# Minibinder substitutions against a Bacillales AAA family ATPase

Target, an AAA family ATPase from Bacillales (possibly a single domain): MNNVYVITGPAGVGKSTVSKALSKRLENSAYISGDDLYHMHINGKQAPWDEQGTQLTWQHILSLTLNFLEAGCDVVIDYIAFPNEAAWLKKKLGENVNFSYIVLWTDEKTLIERDKMRQPDHQMGERSLELLNDFKNKELLWKAILETGDRPKINTELIVDEVLLGDRFKWGM

Starting minibinder, 63 residues: QMSPGERRRNRKFMREMLRFAQEVYEAGELEDEVRLLYLAIFERLALRFDDPELDEFLAKLKQ

Modelled complex:
């Protein structure tokens, strides 16, 4: 059973870097950039053609994904993808694929501050690292969001390891 | 240690997702599985942003 991964998140979060690295880790895979497909439509940013741009891009993503799946490839999709769009794609692909939905995010340090990890007088030490690691483990229970930290380029391989680890990001698991 | 630019892009992504989810919800097209996924995502994002529209929509999703 082949895998389909939808890697999404804010602009600049490292979607393409993570997606390409993930694709290279898979024995036989395709990398699909939604932005590249969107830009195939030369006049697509101009009215009135811009009204159909995202819808057309999703039709392209579906068609290419089906072709690569039929060829026996895993597929990694790099695009701005909200849950409804991912659900639509999952439904069209059917039950014969493992479908994963990953939202990359860079706000781990802000989250720790909001959880009031006793910051006012604390210095980073061995205990503080243990609390951070425990907090990260609780976040691994989240179905979709993957925190990239503040240095996503440095952490790319660790992020790919987390995507491949178990069933956390698999939809319906 | 998030840069101001990264924080702005993160907020933009959240607001775009929120607007899209609200439109689907108001159209009566939000299936239960997708609603639960939005719940999971928005509960996490509400910890990061003080956004009354997000808080209000989250309450609707829980009903």
């Amino acid at each position: 059973m082949n895998n389909v991964y939808v890697i999404t998140g804010p602009a600049g979060v490292g979607k393409s870097t993570v997606s390409k690295a993930l694709s290279k880790r898979l024995e036989n895979s395709a990398y699909i950039s939604g932005d590249d497909l969107y830009h195939m439509h030369i006049n697509g940013k101009q009215a009135p053609w811009d009204e159909q741009g995202t819808q057309l891009t999703w039709q392209h993503i579906l068609s290419l994904t089906l072709n690569f799946l039929e060829a026996g490839c895993d597929v990694v999709i790099d695009y701005i993808a909200f849950p409804n769009e991912a659900a639509w794609l999952k439904k069209k692909l059917g039950e014969n694929v493992n479908f994963s939905y990953i939202v990359l995010w860079t706000d781990e340090k802000t989250l720790i501050e909001r959880d009031k990890m006793r910051q006012p007088d604390h210095q980073m030490g061995e205990r503080s690292l243990e609390l951070l690691n425990d907090f990260k483990n609780k976040e691994l229970l989240w179905k979709a969001i993957l925190e990239t930290g503040d240095r996503p380029k440095i952490n790319t391989e660790l992020i790919v390891d987390e995507v491949l680890l178990g069933d956390r990001f698999k939809w319906g698991m | 240690q998030m840069s101001p630019g990264e924080r702005r892009r993160n907020r933009k992504f959240m607001r775009e997702m929120l607007r899209f989810a609200q439109e689907v919800y108001e159209a009566g097209e939000l299936e239960d599985e997708v609603r639960l996924l939005y719940l999971a995502i928005f509960e996490r994002l509400a910890l990061r942003f003080d956004d009354p529209e997000l808080d209000e929509f989250l309450a609707k999703l829980k009903q």

The site includes the target's G9–G12 loop, the stretch from I80 to E85, strand residues Y101, V103 and W105, and the acidic D107 and E147. Binder helix 1 runs past the loop and F82, while helix 2 meets P83, W171, W105 and the acidic pair. All structures and outcomes here are computed, with none measured in the laboratory.

Each mutant is built on and compared with the current lead, initially the starting design. Substitutions are always in the binder.

1. F13H/L37H scores far below the starting design. In that design, F13 on helix 1 nestles among target G9, P10, I80, F82, V103 and W105, and L37 on helix 2 rests against target P83, Y101 and W171. The mutant cannot be placed reliably. Polar histidines probably suit these largely nonpolar surfaces poorly, though the two effects cannot be separated.

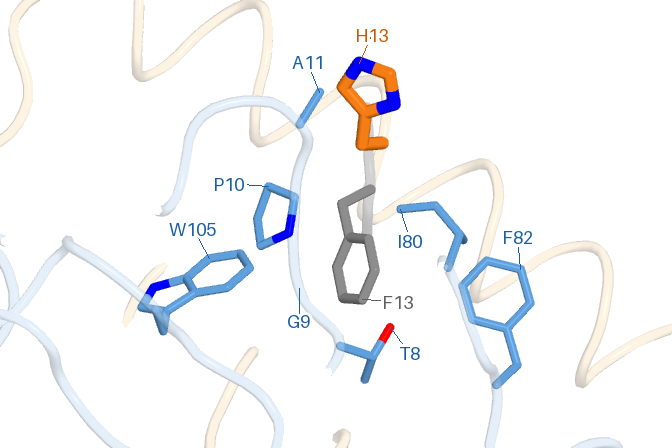
F13H is shown near target P10, I80, F82 and W105, with the old side chain gray, the new one orange and target residues blue. Each close-up shows one of several predicted models, with close polar atoms joined by dashes; only those that persist from model to model count as bonds in the text.

2. R9L/R48Y comes out far behind in the prediction. Leucine at 9 still touches target A11 but loses arginine's hydrogen bond to its backbone. Tyrosine at 48 stays against target W105 but gives up salt bridges to D107 and E147, and binder R44 loses its bridge to target E139. The lost polar contacts may contribute, but neither substitution is tested alone.

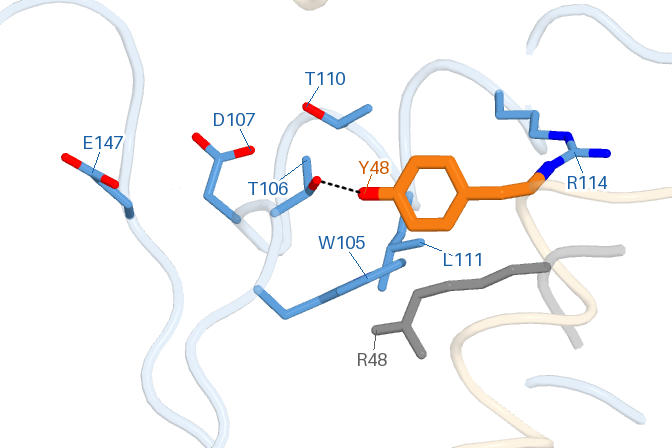
R48Y is shown with target residues including W105, T106, D107, R114 and E147.

3. E33I/R48I is predicted to weaken binding. Binder E33, early in helix 2, hydrogen-bonds to target W171, whereas isoleucine only grazes W171 and L141. At 48, isoleucine trades the salt bridges and a backbone hydrogen bond to target R114 for purely nonpolar contact with target W105 and L111. Either change could be responsible.

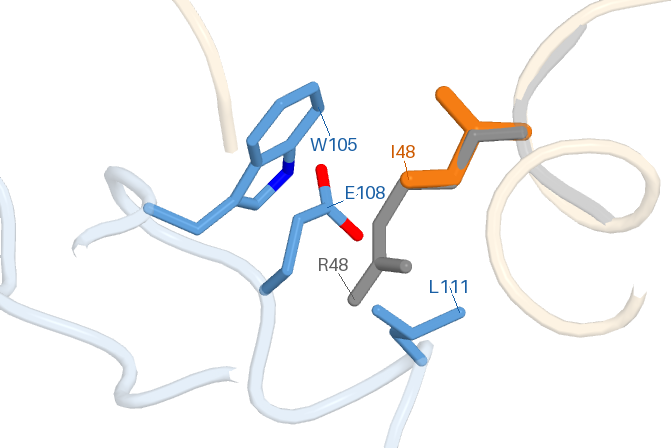
R48I is shown beside target W105, E108 and L111.

4. R9M/E33V ranks much lower than the starting design. The mutant has no dependable bound model, so its contacts are unknown. Neither new side chain can reproduce the old hydrogen bonds to target A11 and W171, which suggests that at least one of these anchors matters.

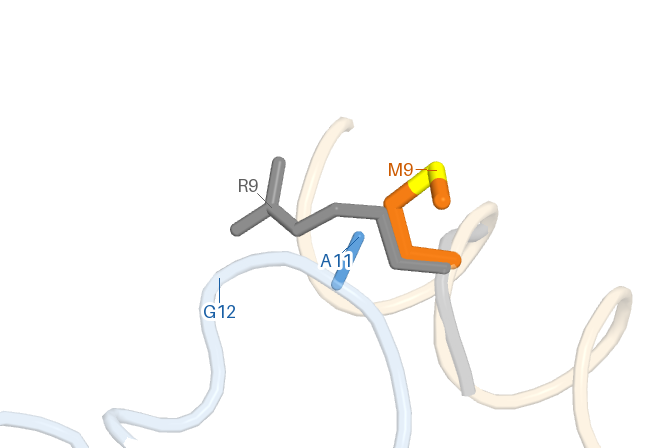
R9M is shown next to target A11 and G12.

5. N10Q/R48V comes out ahead in the prediction and becomes the current lead. On helix 1, the longer glutamine keeps asparagine's contact with target W105 and also reaches P10. Valine at 48 only brushes target W105 and D107, losing both salt bridges, and binder R44 again loses target E139. These bridges are evidently dispensable here, which hints that the changes at 9 and 33 contribute to the setbacks in mutants 2 and 3.

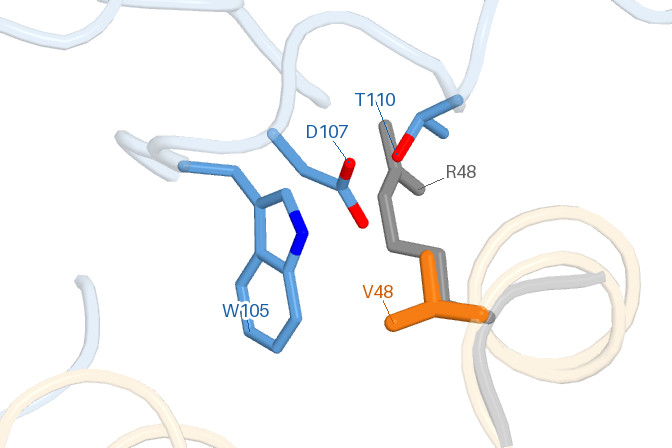
R48V is shown with target W105, D107 and T110.

6. With F13L/V34Y, predicted binding is much weaker than for the current lead. No trustworthy placement emerges. Leucine may underfill the space that binder F13 occupies between target P10 and F82, while tyrosine may be too bulky where binder V34 meets target P83 and N84.

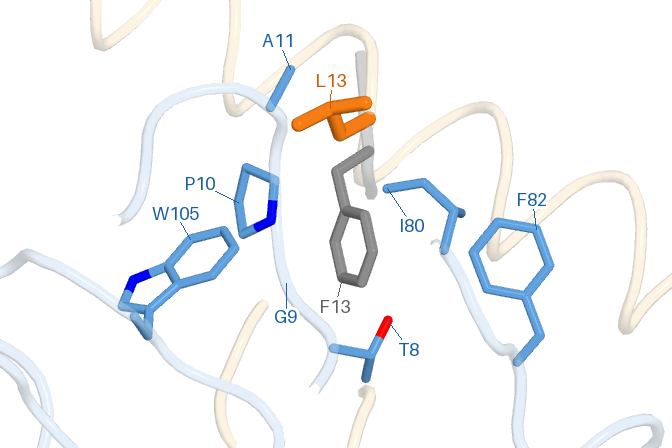
F13L is shown among target residues including G9, P10, I80, F82 and W105.

7. D32W/Q63H scores about level with the current lead and is not kept. Position 32 lies on helix 2 and position 63 ends the binder chain. Neither holds a lasting contact with the target before or after, which probably explains why even a large tryptophan is tolerated.

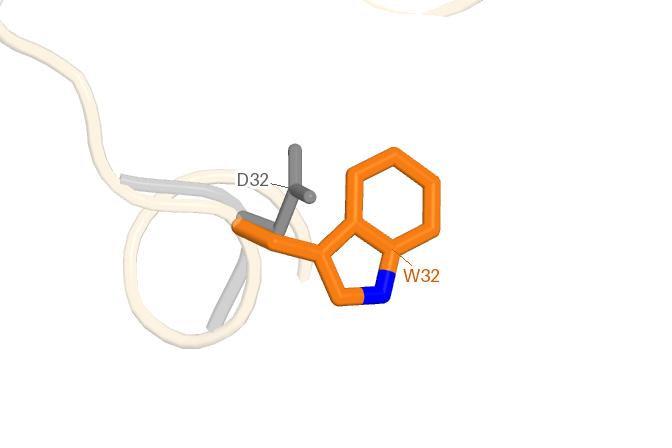
D32W is shown with no target residue near enough to draw.

8. F13H/V24E falls far behind in the prediction. Histidine retains target G9, P10 and W105 but loses I80, F82 and V103, while glutamate at 24 touches target N84 as valine does. Binder E16 and F49 also lose contact with target F82 and W105 respectively, although binder Q10 gains a hydrogen bond to W105. Reduced nonpolar packing at 13 is the likelier cause, but the new charge at 24 may contribute.

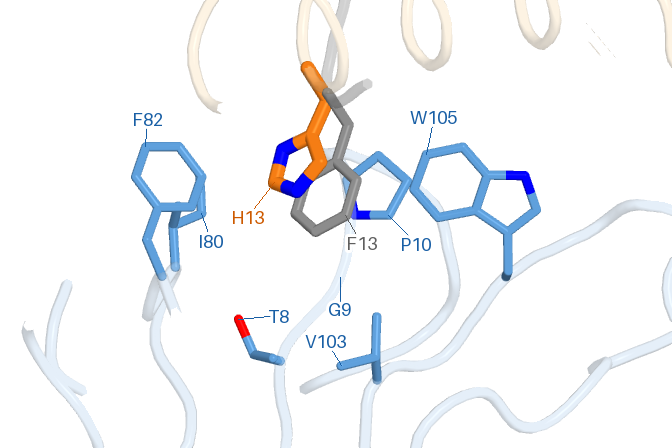
F13H is shown with target T8, G9, P10, I80, F82, V103 and W105.

9. F20E/L39I is predicted to strengthen binding, and both substitutions are carried forward. On helix 1, F20 lies against target F82 and N84. Glutamate keeps only F82 and sits near the like charge of target E85, and binder V34 also loses target N84. Position 39 on helix 2 makes no persistent target contact with either side chain. The contacts do not explain this gain.

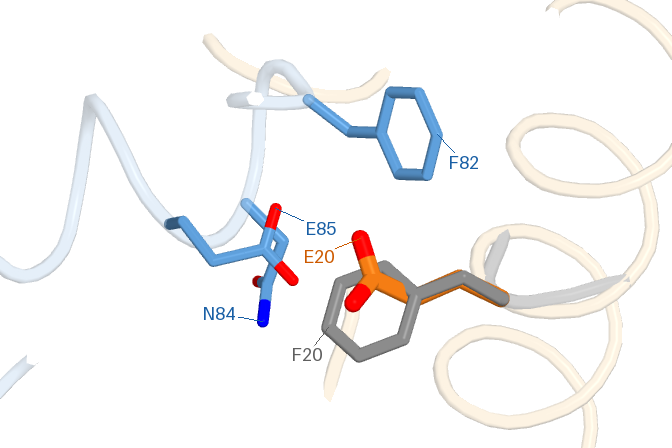
F20E is shown beside target F82, N84 and E85.

10. M2Q/F13A ranks far lower than the current lead. There, binder M2 in the N-terminal loop touches target T106, but the mutant yields no reliable complex to compare. Alanine removes the whole ring at 13 and probably leaves a cavity, though a share for M2Q cannot be excluded.

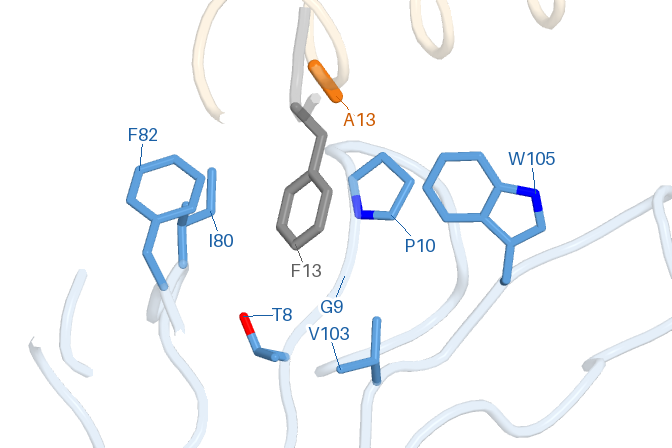
F13A is shown among target residues including P10, I80, F82, V103 and W105.

11. R7E/E20L scores below the current lead. Glutamate at 7 on helix 1 removes a positive charge near target R114, and leucine at 20 touches target F82 and E85 without the charge repulsion. Binder E33, V34 and R35 gain contacts with target F135, N84 and S128 respectively, while binder M2 loses target T106. Most of this looks favorable, so the contacts leave the drop unexplained.

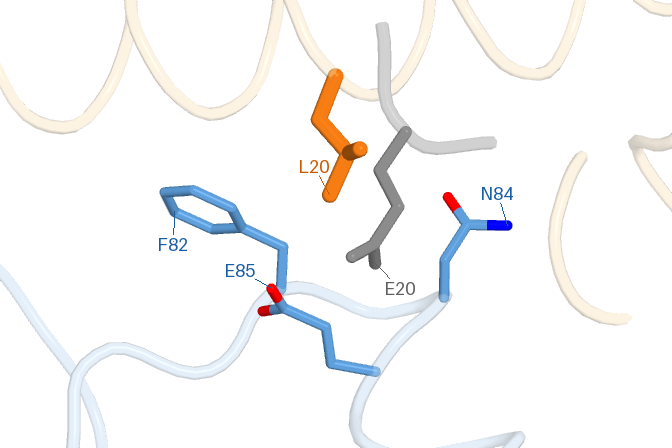
E20L is shown with target F82, N84 and E85.

12. With L45M/L47R, predicted binding is stronger, and this mutant becomes the current lead. Both positions lie late in helix 2. Methionine keeps leucine's contact with target W105, while arginine exchanges packing against target L111 for a salt bridge to D107. Binder R44 now also pairs with target D107 and touches W142, and binder Q10 reaches target T106. Better charge pairing plausibly helps, although flexible methionine may share the credit.

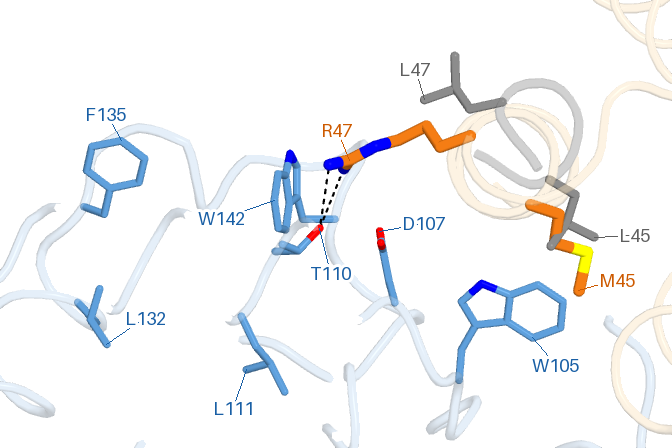
L45M and L47R are shown with target residues including W105, D107, L111 and W142.

13. Q10V/M45F is predicted to weaken binding greatly. Binder Q10 touches target P10, W105 and T106 and hydrogen-bonds to the T106 backbone, whereas the short, nonpolar valine keeps only P10. Phenylalanine at 45 still meets target W105. Binder Y38 loses its hydrogen bond to target N84, I41 its contact with target A144, and R44 its bridge to target D107. Both the missing amide and the bulkier ring could unsettle the fit.

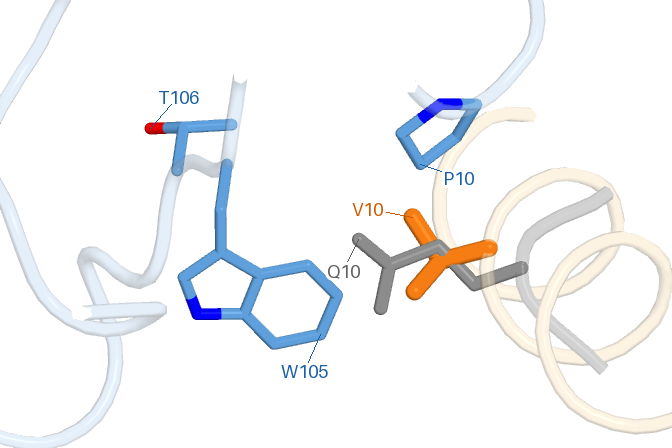
Q10V is shown near target P10, W105 and T106.

14. F13I/L30V comes out far behind in the prediction. In the current lead, binder loop residue L30 only skims target N84, whereas F13 is extensively packed. The mutant's placement is too uncertain to read, but the simplest inference is that branched isoleucine, although hydrophobic, cannot stand in for the flat ring.

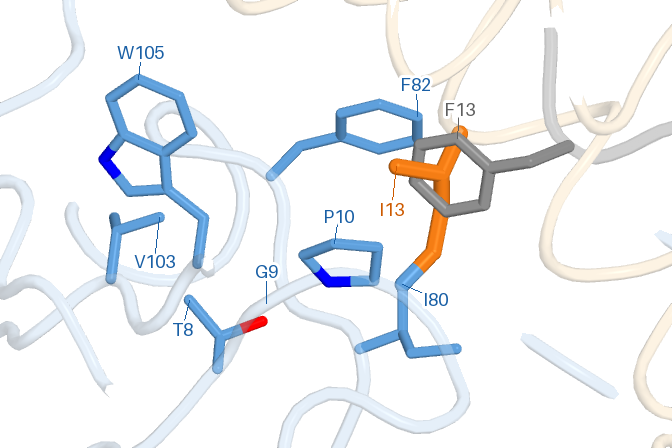
F13I is shown with target residues including G9, P10, I80, F82 and V103.

15. M17I/Y38L scores far below the current lead. Binder M17 on helix 1 covers target F82 and P83, and binder Y38 on helix 2 lies against target P83 and hydrogen-bonds to N84. The mutant gives no credible bound arrangement. Both replacements have less reach and leucine lacks the hydroxyl, so the grip around P83 may loosen from either side.

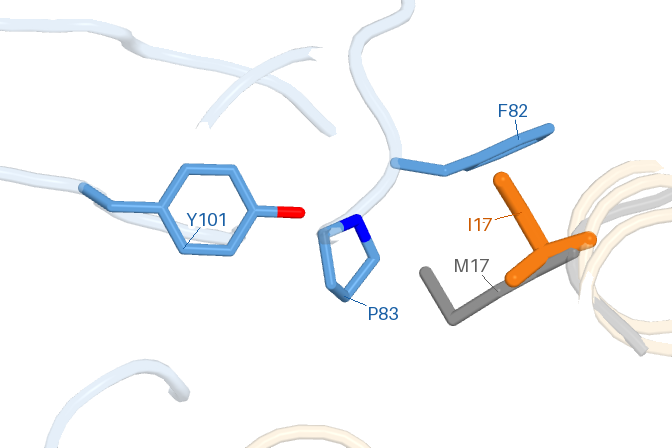
M17I is shown beside target F82, P83 and Y101.

16. A40K/I41Y ranks much lower than the current lead. Midway along helix 2, A40 fits against target L141 and I41 against target A144 and I145. Lysine instead lies near the positive target R168, tyrosine meets target V103, and the binder shifts. Binder F13 and L37 lose target F82 and Y101 respectively, although E20 gains a hydrogen bond to target N84 and R44 reaches target W105. Crowding and charge repulsion are both plausible causes.

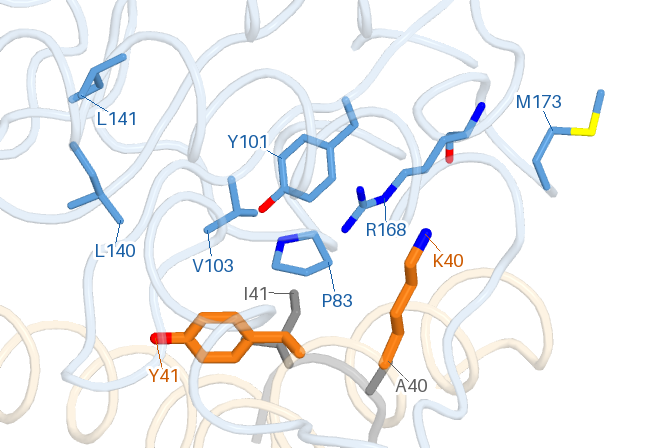
A40K and I41Y are shown with target residues including Y101, V103, L141 and R168.

The best design overall is mutant 12, which carries N10Q/F20E/L39I/L45M/L47R/R48V. It ranks far higher than the start, and its interface is predicted with confidence.

Final sequence: QMSPGERRRQRKFMREMLREAQEVYEAGELEDEVRLLYIAIFERMARVFDDPELDEFLAKLKQ

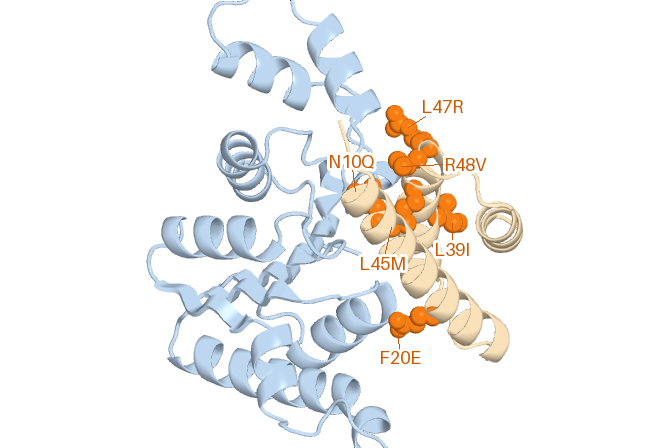
The whole final complex is shown with the target pale blue, the binder pale orange and side chains that differ from the start as orange spheres.

Because substitutions come in pairs, preferences at single positions are inferences. On helix 1, the predictions most consistently favor phenylalanine at 13, set among target G9, P10, I80, F82 and V103. They also favor arginine at 9 and glutamine at 10, which hydrogen-bond to the target backbone, and methionine at 17 over target F82 and P83. Designs with glutamate at 20 outrank their counterparts with phenylalanine or leucine, for no evident structural reason.

On helix 2, the predictions favor hydrogen bonds from glutamate at 33 to target W171 and from tyrosine at 38 to target N84, with aliphatic side chains at 34, 37 and 41 and alanine at 40. Arginines at 44 and 47 suit the target's acidic D107/E147 patch, while methionine at 45 and valine at 48 suit target W105. The changes to avoid, by these predictions, are smaller or polar residues at 13, nonpolar replacements for the hydrogen-bonding residues at 9, 10, 33 and 38, aromatic bulk at 34, 41, 45 or 48, and positive charge at 40.